# Fitting a minibinder to a DUF306 protein

A phenylalanine projects from a strand of the target, a DUF306 domain-containing protein from Gammaproteobacteria, and the helices of a 93-residue minibinder gather around its ring. All structures and effects on binding here are computed, not measured.

Target: MMKMRFFNRWAHMVFLLCNIVLVPASYAAEELVDFDITGSWASEPQLGQLGFVQISYTFSQDGTFMQKADFKSFCGMGAVTPDCDYFWNVSQGKYSLSGSLLKLHHERASSHLKYQGKAEPVLRDMEMQPMTEEMRLSVDQGKLVFTNKKGKAQVFSPVTAGD

Starting binder: MSPLAKFIIGALKTIFSSAKKAGELTEEQQEEFEEALEKIEKDPELAEKVAEEVAASSEFHQLVILKRSGDEEKFAKVAAKLILKLIKLVGKK

Here is the predicted structure of the unmutated complex.
């Protein structure tokens, strides 16, 4: 649900948006056209139908991206520890943002399997047909919101050094 | 059975259900996979090998993307492709 704070307080919000000129806060040149998404962003880890996963994206200024799907294995309830098996996939390619339409062209992927007791993960490249992912992007309180074809939103927070 | 294998096998049950519900598998293919899954669950070494193959597969990676994007029709088609691949990998042995 979009927060009404984004669109209420017209006297104050209109003044802030006058520097962008005039278009009602109900749509957003600032929201969509000039937002710089470069950097790293992560979802909250969630238990889904394909398991417990955290998705993260890194968008680079050169138009490339990296997506990580971190499949946390459970060695006990609710925690992943360094001495448990787990795996993650990395996908890489090029992105474009036209208005609010984010396109991700996945070109390469790899699988990383970290076994208990081993220092290094086993890495395997995947032979992958190129795949384009499309989502609607919006910004809510400094977080990226990706809305899929079914209108479902996923929220991604900036990744900080403390992770 | 390792936590990774348990996780992947659980995901395979969801993947199978999606392909079945969408009509992407014949009744014979459904039976073949149920037999394959029974073999996998009874043999820990087989379970580990299958889990590694699935975790590293392009199909599984695609399913994660498709689930997030909400493309249910393509999800079911890729799910069926993975299921058929596993039937061949397990069911003939």
């Amino acid at each position: 649900m979009m927060k009404m704070r984004f669109f209420n307080r017209w006297a104050h919000m209109v003044f802030l948006l006058c520097n962008i000129v005039l278009v009602p806060a109900s749509y957003a040149a600032e929201e969509l056209v000039d937002f710089d998404i470069t950097g790293s962003w992560a979802s909250e880890p969630q238990l889904g139908q394909l398991g417990f996963v955290q998705i993260s994206y890194t968008f680079s200024q050169d138009g490339t991206f990296m997506q990580k799907a971190d499949f946390k294995s459970f060695c006990g309830m609710g925690a992943v520890t360094p001495d448990c098996d787990y795996f993650w996939n990395v996908s890489q390619g090029k992105y474009s943002l036209s208005g609010s339409l984010l396109k991700l062209h996945h070109e390469r992927a790899s699988s990383h399997l970290k076994y208990q007791g081993k220092a290094e993960p086993v890495l395997r490249d995947m032979e992958m047909q190129p795949m384009t992912e499309e989502m609607r992007l919006s910004v809510d309180q400094g977080k990226l919101v990706f809305t899929n074809k079914k209108g479902k939103a996923q929220v991604f927070s900036p990744v900080t050094a403390g992770d | 059975m390792s936590p990774l294998a348990k996780f992947i096998i659980g995901a395979l049950k969801t993947i199978f259900s999606s392909a079945k519900k969408a009509g992407e598998l014949t009744e014979e293919q459904q039976e073949e996979f149920e037999e394959a899954l029974e073999k996998i669950e009874k043999d820990p070494e087989l379970a580990e090998k299958v889990a590694e193959e699935v975790a590293a597969s392009s199909e599984f990676h695609q399913l994660v993307i498709l689930k997030r994007s909400g493309d249910e029709e393509k999800f079911a088609k890729v799910a069926a492709k993975l299921i058929l691949k596993l039937i061949k990998l397990v069911g003939k042995k």

That phenylalanine is target F87. Each variant is compared with the reference, the best design so far. Residues belong to the binder unless labelled as the target's.

## Variant 1

Are S2M, H61R, I65L and S69Y harmful or helpful to the complex?

Prediction: Very harmful. In helix 4, R61 trades packing against target A109, M126 and M128 for hydrogen bonds to target S91 and H106. L65 loses isoleucine's contacts with target H106, M131 and E133, and the binder shifts. Lost packing may outweigh the new bonds.

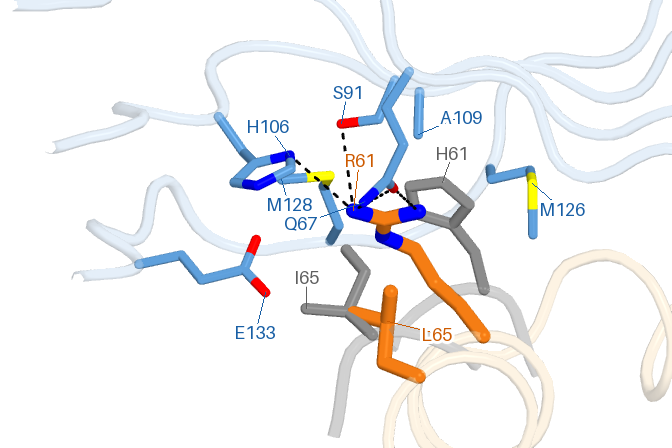
H61R and I65L near target H106, M126 and M128, with old side chains gray, new ones orange and target residues blue. Only one of the repeated predictions is pictured each time, with dashes for its possible hydrogen bonds; the text goes by what most predictions agree on, which may be fewer bonds.

## Variant 2

Imagine changing only A56M. How would affinity compare?

Prediction: Higher than the reference. Alanine in helix 3 reaches only target R124, while methionine also lies against target S111, L113 and V122. The longer, flexible side chain probably covers strand surface that a methyl group cannot. A56M is carried forward.

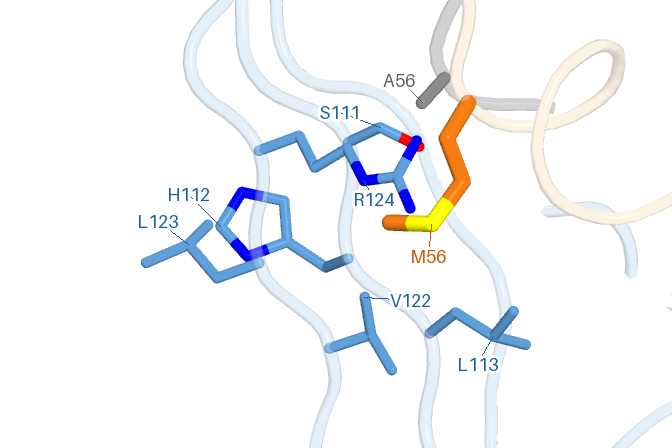
A56M beside target S111, L113, V122 and R124.

## Variant 3

Would F7R, A55R, S57T and F60M be a step backward?

Prediction: Yes, binding worsens greatly. In helix 1, R7 keeps target F74 but loses target L50, G51 and F71. M60 also loses target F71. Removing both rings from this hydrophobic patch plausibly costs more than R55 gains by hydrogen-bonding to target S111.

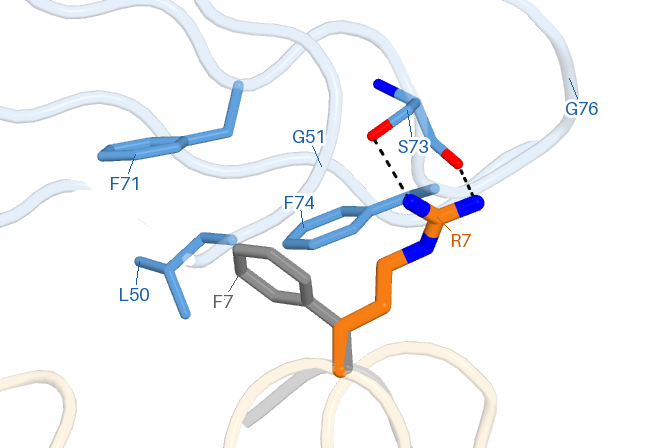
F7R near target L50, F71 and F74.

## Variant 4

What do M56S, Q62E, V64S and L82F do to affinity?

Prediction: They lower it sharply. S56 replaces methionine's broad packing with a hydrogen bond to target R124, S64 leaves target F71, and the binder moves. Serine seems too small and polar to replace either side chain.

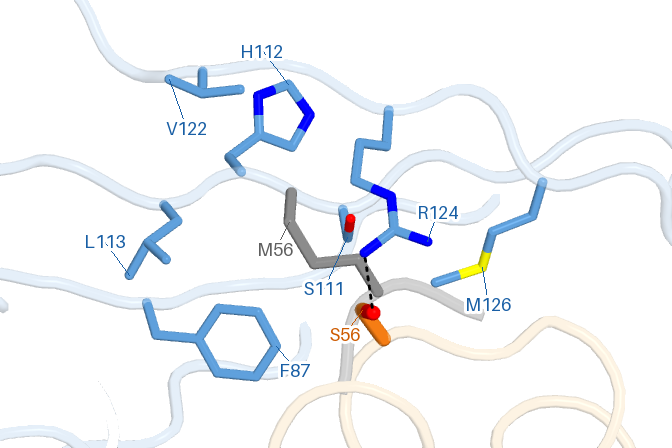
M56S beside target L113, V122 and R124.

## Variant 5

How does R68Q affect the bound state?

Prediction: Its stability is essentially unaltered. Glutamine in helix 4 gives up the salt bridge to target E133 and the hydrogen bond to target Y57. It keeps target I55 and N148 and bonds to target Q154, which may compensate. The reference retains R68.

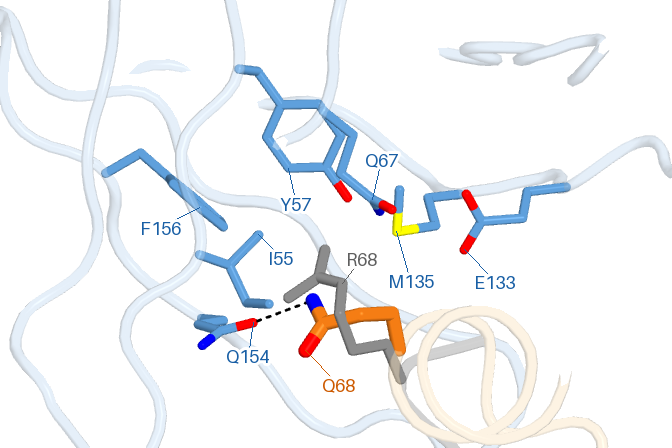
R68Q among target I55, Y57, E133 and Q154.

## Variant 6

Do E52G, F60M, R68I and D71F help or harm the complex?

Prediction: They harm it severely. In the reference, E52 and R68 form salt bridges with target R124 and E133 respectively, which glycine and isoleucine cannot do. The variant has no reliable placement, so its contacts cannot explain the loss.

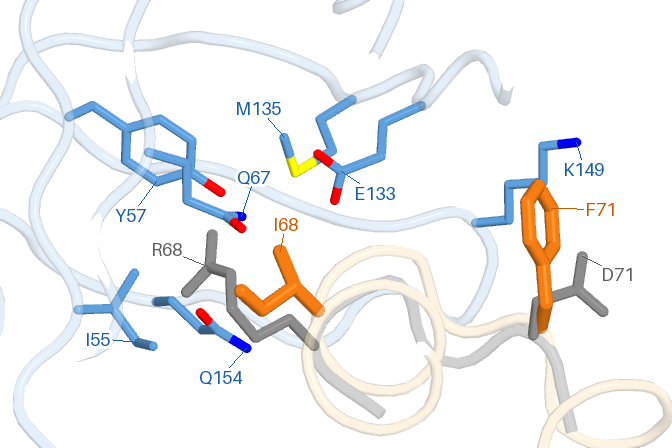
R68I and D71F with target Y57, E133 and K149.

## Variant 7

Suppose the reference carries I65S, L66E and E72G. How would affinity compare?

Prediction: Much lower. I65 and L66 originally rest on target M131, and E72 pairs with target K150. Losing both nonpolar cover and a charge pair is a possible cause, but the new arrangement is uncertain.

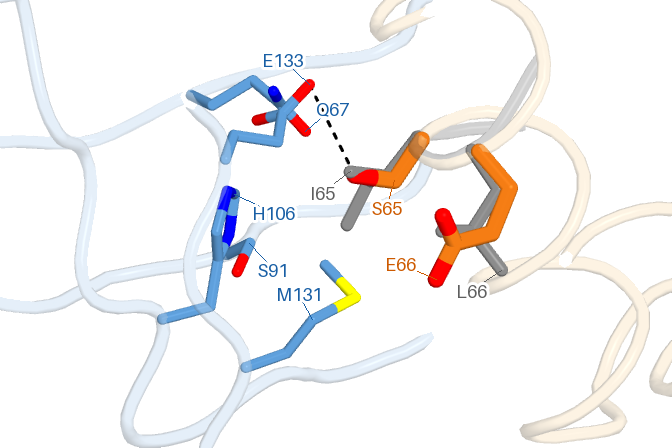
I65S and L66E with target H106, M131 and E133.

## Variant 8

Would L4A, A11I, E53Q and I65D set the binder back?

Prediction: Yes, a long way. The substitutions shorten L4, which meets target F74 and Y115, and neutralise E53, which pairs with target R124. D65 might also repel target E133, though no dependable binding geometry emerges.

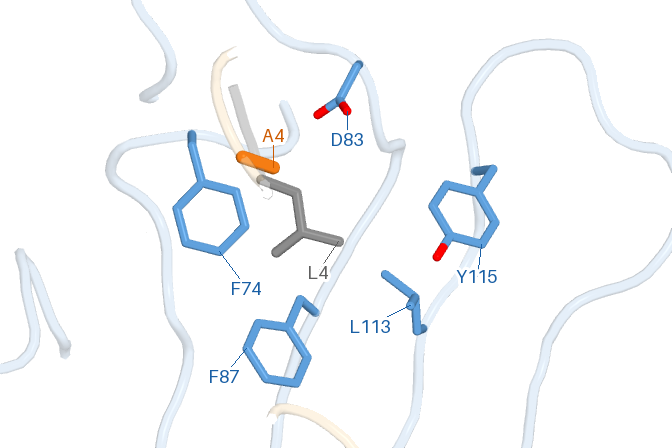
L4A near target F74 and Y115, with the variant laid onto the reference's pose.

## Variant 9

What happens to affinity with L4F, T14S and S58E?

Prediction: It rises. Where leucine meets target F74 and Y115, F4 lies against target F87 and L113 and adds a backbone hydrogen bond to target D83. S14 gains hydrogen bonds to target Q49, and E58 moves from target M126 to target M128 and Q129. Aromatic packing and polar bonds may both contribute. All three are carried forward.

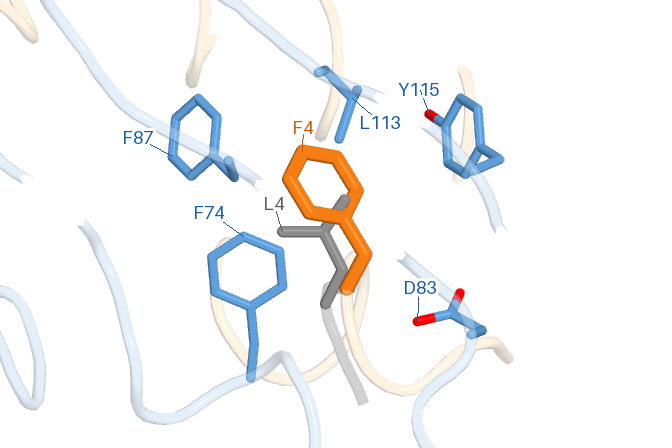
L4F among target D83, F87 and L113.

## Variant 10

What is the impact of E52S, V64A and E72Y on the bound state?

Prediction: It is strongly destabilised. S52 loses the hydrogen bond to target Y115, A64 only grazes target L50, and Y72 touches target K150 without the salt bridge. Shorter reach and lost charge could both matter.

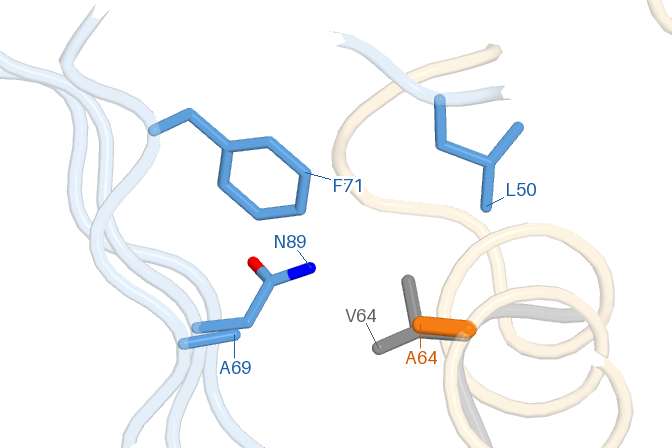
V64A near target L50 and F71.

## Variant 11

Are F7Y, S18T, H61F and L86F harmful or helpful?

Prediction: Helpful. F61 gives up histidine's hydrogen bond to target S111, keeps target N89, A109, M126 and M128, and adds target S91. A nonpolar ring may suit those methionines. Y7 narrows its contacts to target S73 and F74, T18 still bonds to target Q49, and F86 makes no lasting contact. All four join the reference, their separate contributions unknown.

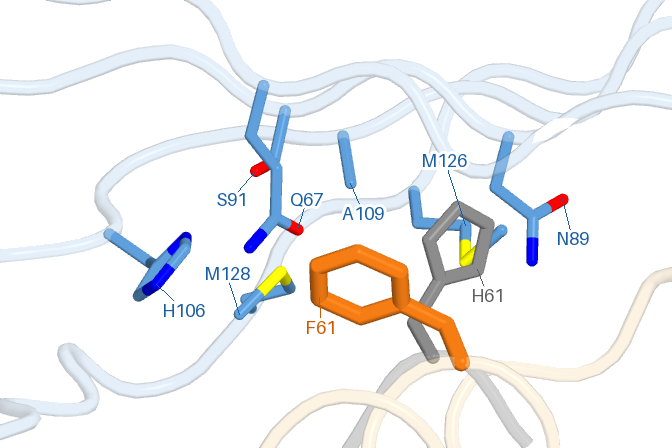
H61F among target N89, S91, A109, M126 and M128.

## Variant 12

Picture the reference with E52R, M56Y, Q62L and R68K. How would affinity compare?

Prediction: Far lower. Reversing the charge at 52 removes its bonds to target Y115 and R124, and Y56 leaves methionine's site for target V80 and F87. K68 preserves most of arginine's contacts, so helix 3 is the likelier source of trouble.

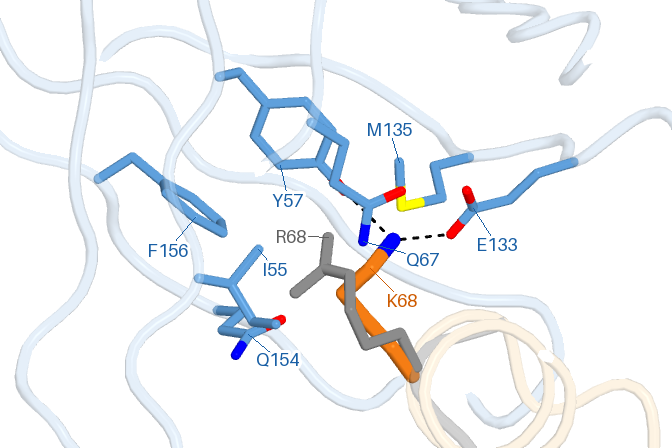
R68K beside target I55, Y57 and E133.

## Variant 13

Would L66Y be a step backward?

Prediction: No, more like standing still. Leucine and tyrosine both rest against target M131, and the larger ring finds no new partner. The reference keeps L66.

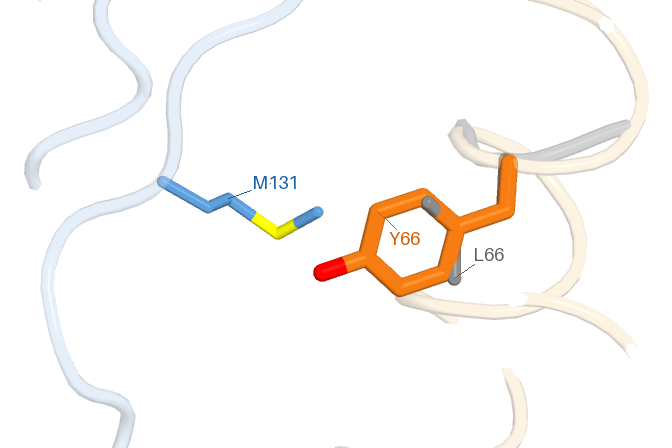
L66Y beside target M131.

## Variant 14

What do Y7L, A11R, S14D and R68F do to affinity?

Prediction: They leave it about unchanged. F68 exchanges arginine's side-chain hydrogen bonds for packing that extends to target M135, F146 and F156. R11 gains target L50 and F74, while L7 loses target S73 and D14 loses a bond to target Q49. Gains and losses may cancel, and none is kept.

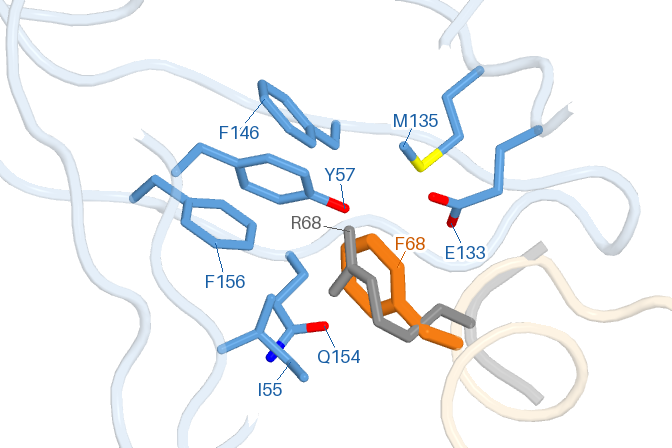
R68F among target Y57, M135, F146 and F156.

## Variant 15

How do F4H, F60L, I65Y and R68I affect the bound state?

Prediction: It is greatly destabilised. H4 loses target F74, D83 and F87, and L60 loses target L50 and F71. Y65 leaves target H106, and I68 keeps only target I55. Thinner packing on the target's phenylalanines probably contributes.

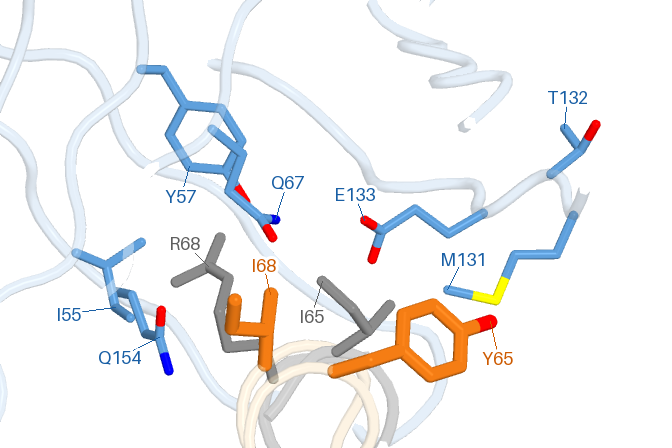
R68I and I65Y near target I55, M131 and E133.

## Variant 16

Do A11V, I65N and R68Q harm or help the complex?

Prediction: Neither; they are roughly neutral. N65 loses target H106 but hydrogen-bonds to target Q67, Q68 preserves arginine's hydrogen bonds, and V11 reaches target L50. The amides appear to fit this partly polar surface, but the reference stands.

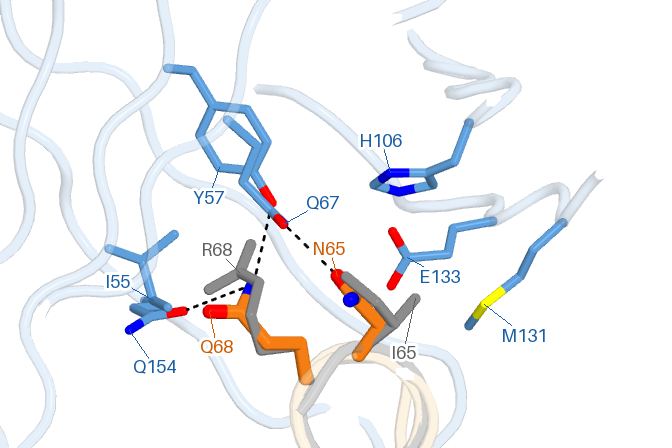
R68Q and I65N near target Y57, Q67 and Q154.

## Variant 17

Imagine a version differing by I65N, L66Y, K67E and R68Q. How would its affinity compare?

Prediction: Higher than the reference. Where lysine hydrogen-bonds to target Q49, E67 bonds to that residue's backbone and nestles against target G48 and Q49. N65 bonds to target Q67, Y66 stays on target M131, and Q68 bonds to target Y57. The other substitutions appear in neutral variants, which points toward K67E, but it is untested alone and may need them. All four are kept.

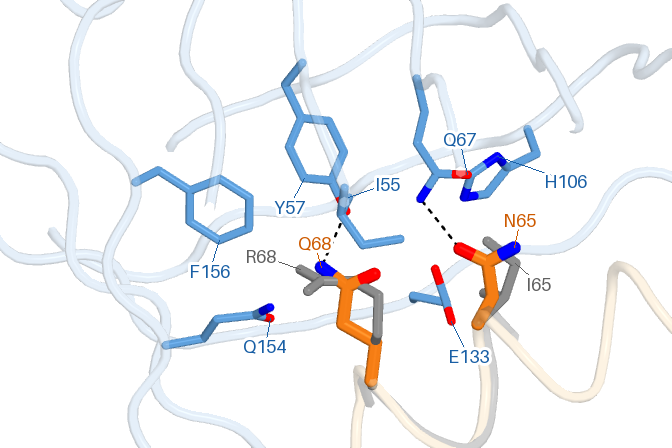
R68Q and I65N beside target I55, Y57, Q67 and E133.

## What this target wants

Variant 17 is the best design, predicted to bind far better than the start. It carries L4F, F7Y, T14S, S18T, A56M, S58E, H61F, I65N, L66Y, K67E, R68Q and L86F.

Final binder: MSPFAKYIIGALKSIFSTAKKAGELTEEQQEEFEEALEKIEKDPELAEKVAEEVAMSEEFFQLVNYEQSGDEEKFAKVAAKLILKFIKLVGKK

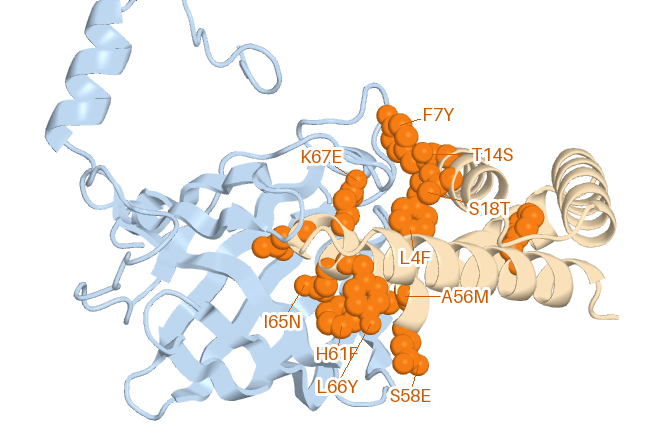
The final complex, with the target pale blue, the binder pale orange and side chains that differ from the start as orange spheres.

The predictions favor a broad hydrophobic centre. Methionine at 56, spanning target L113, V122 and R124, is the only gain shown by a single substitution. Grouped substitutions support aromatic rings at 4, 7 and 60 around target F71, F74 and F87, phenylalanine at 61 against target M126 and M128, and valine at 64 beside target L50.

Around that centre, they favor glutamates at 52 and 53 facing target R124, and at 72 facing target K150. Positions 14, 18 and 67 supply hydrogen-bonding partners for target Q49. Position 65 accommodates isoleucine or asparagine, 66 leucine or tyrosine, and 68 needs no positive charge.

The predictions argue against shrinking 56 or 64, replacing the ring at 60, or removing the acidic partners of the target's basic residues. Each warning rests on variants with several substitutions, so the individual costs remain uncertain.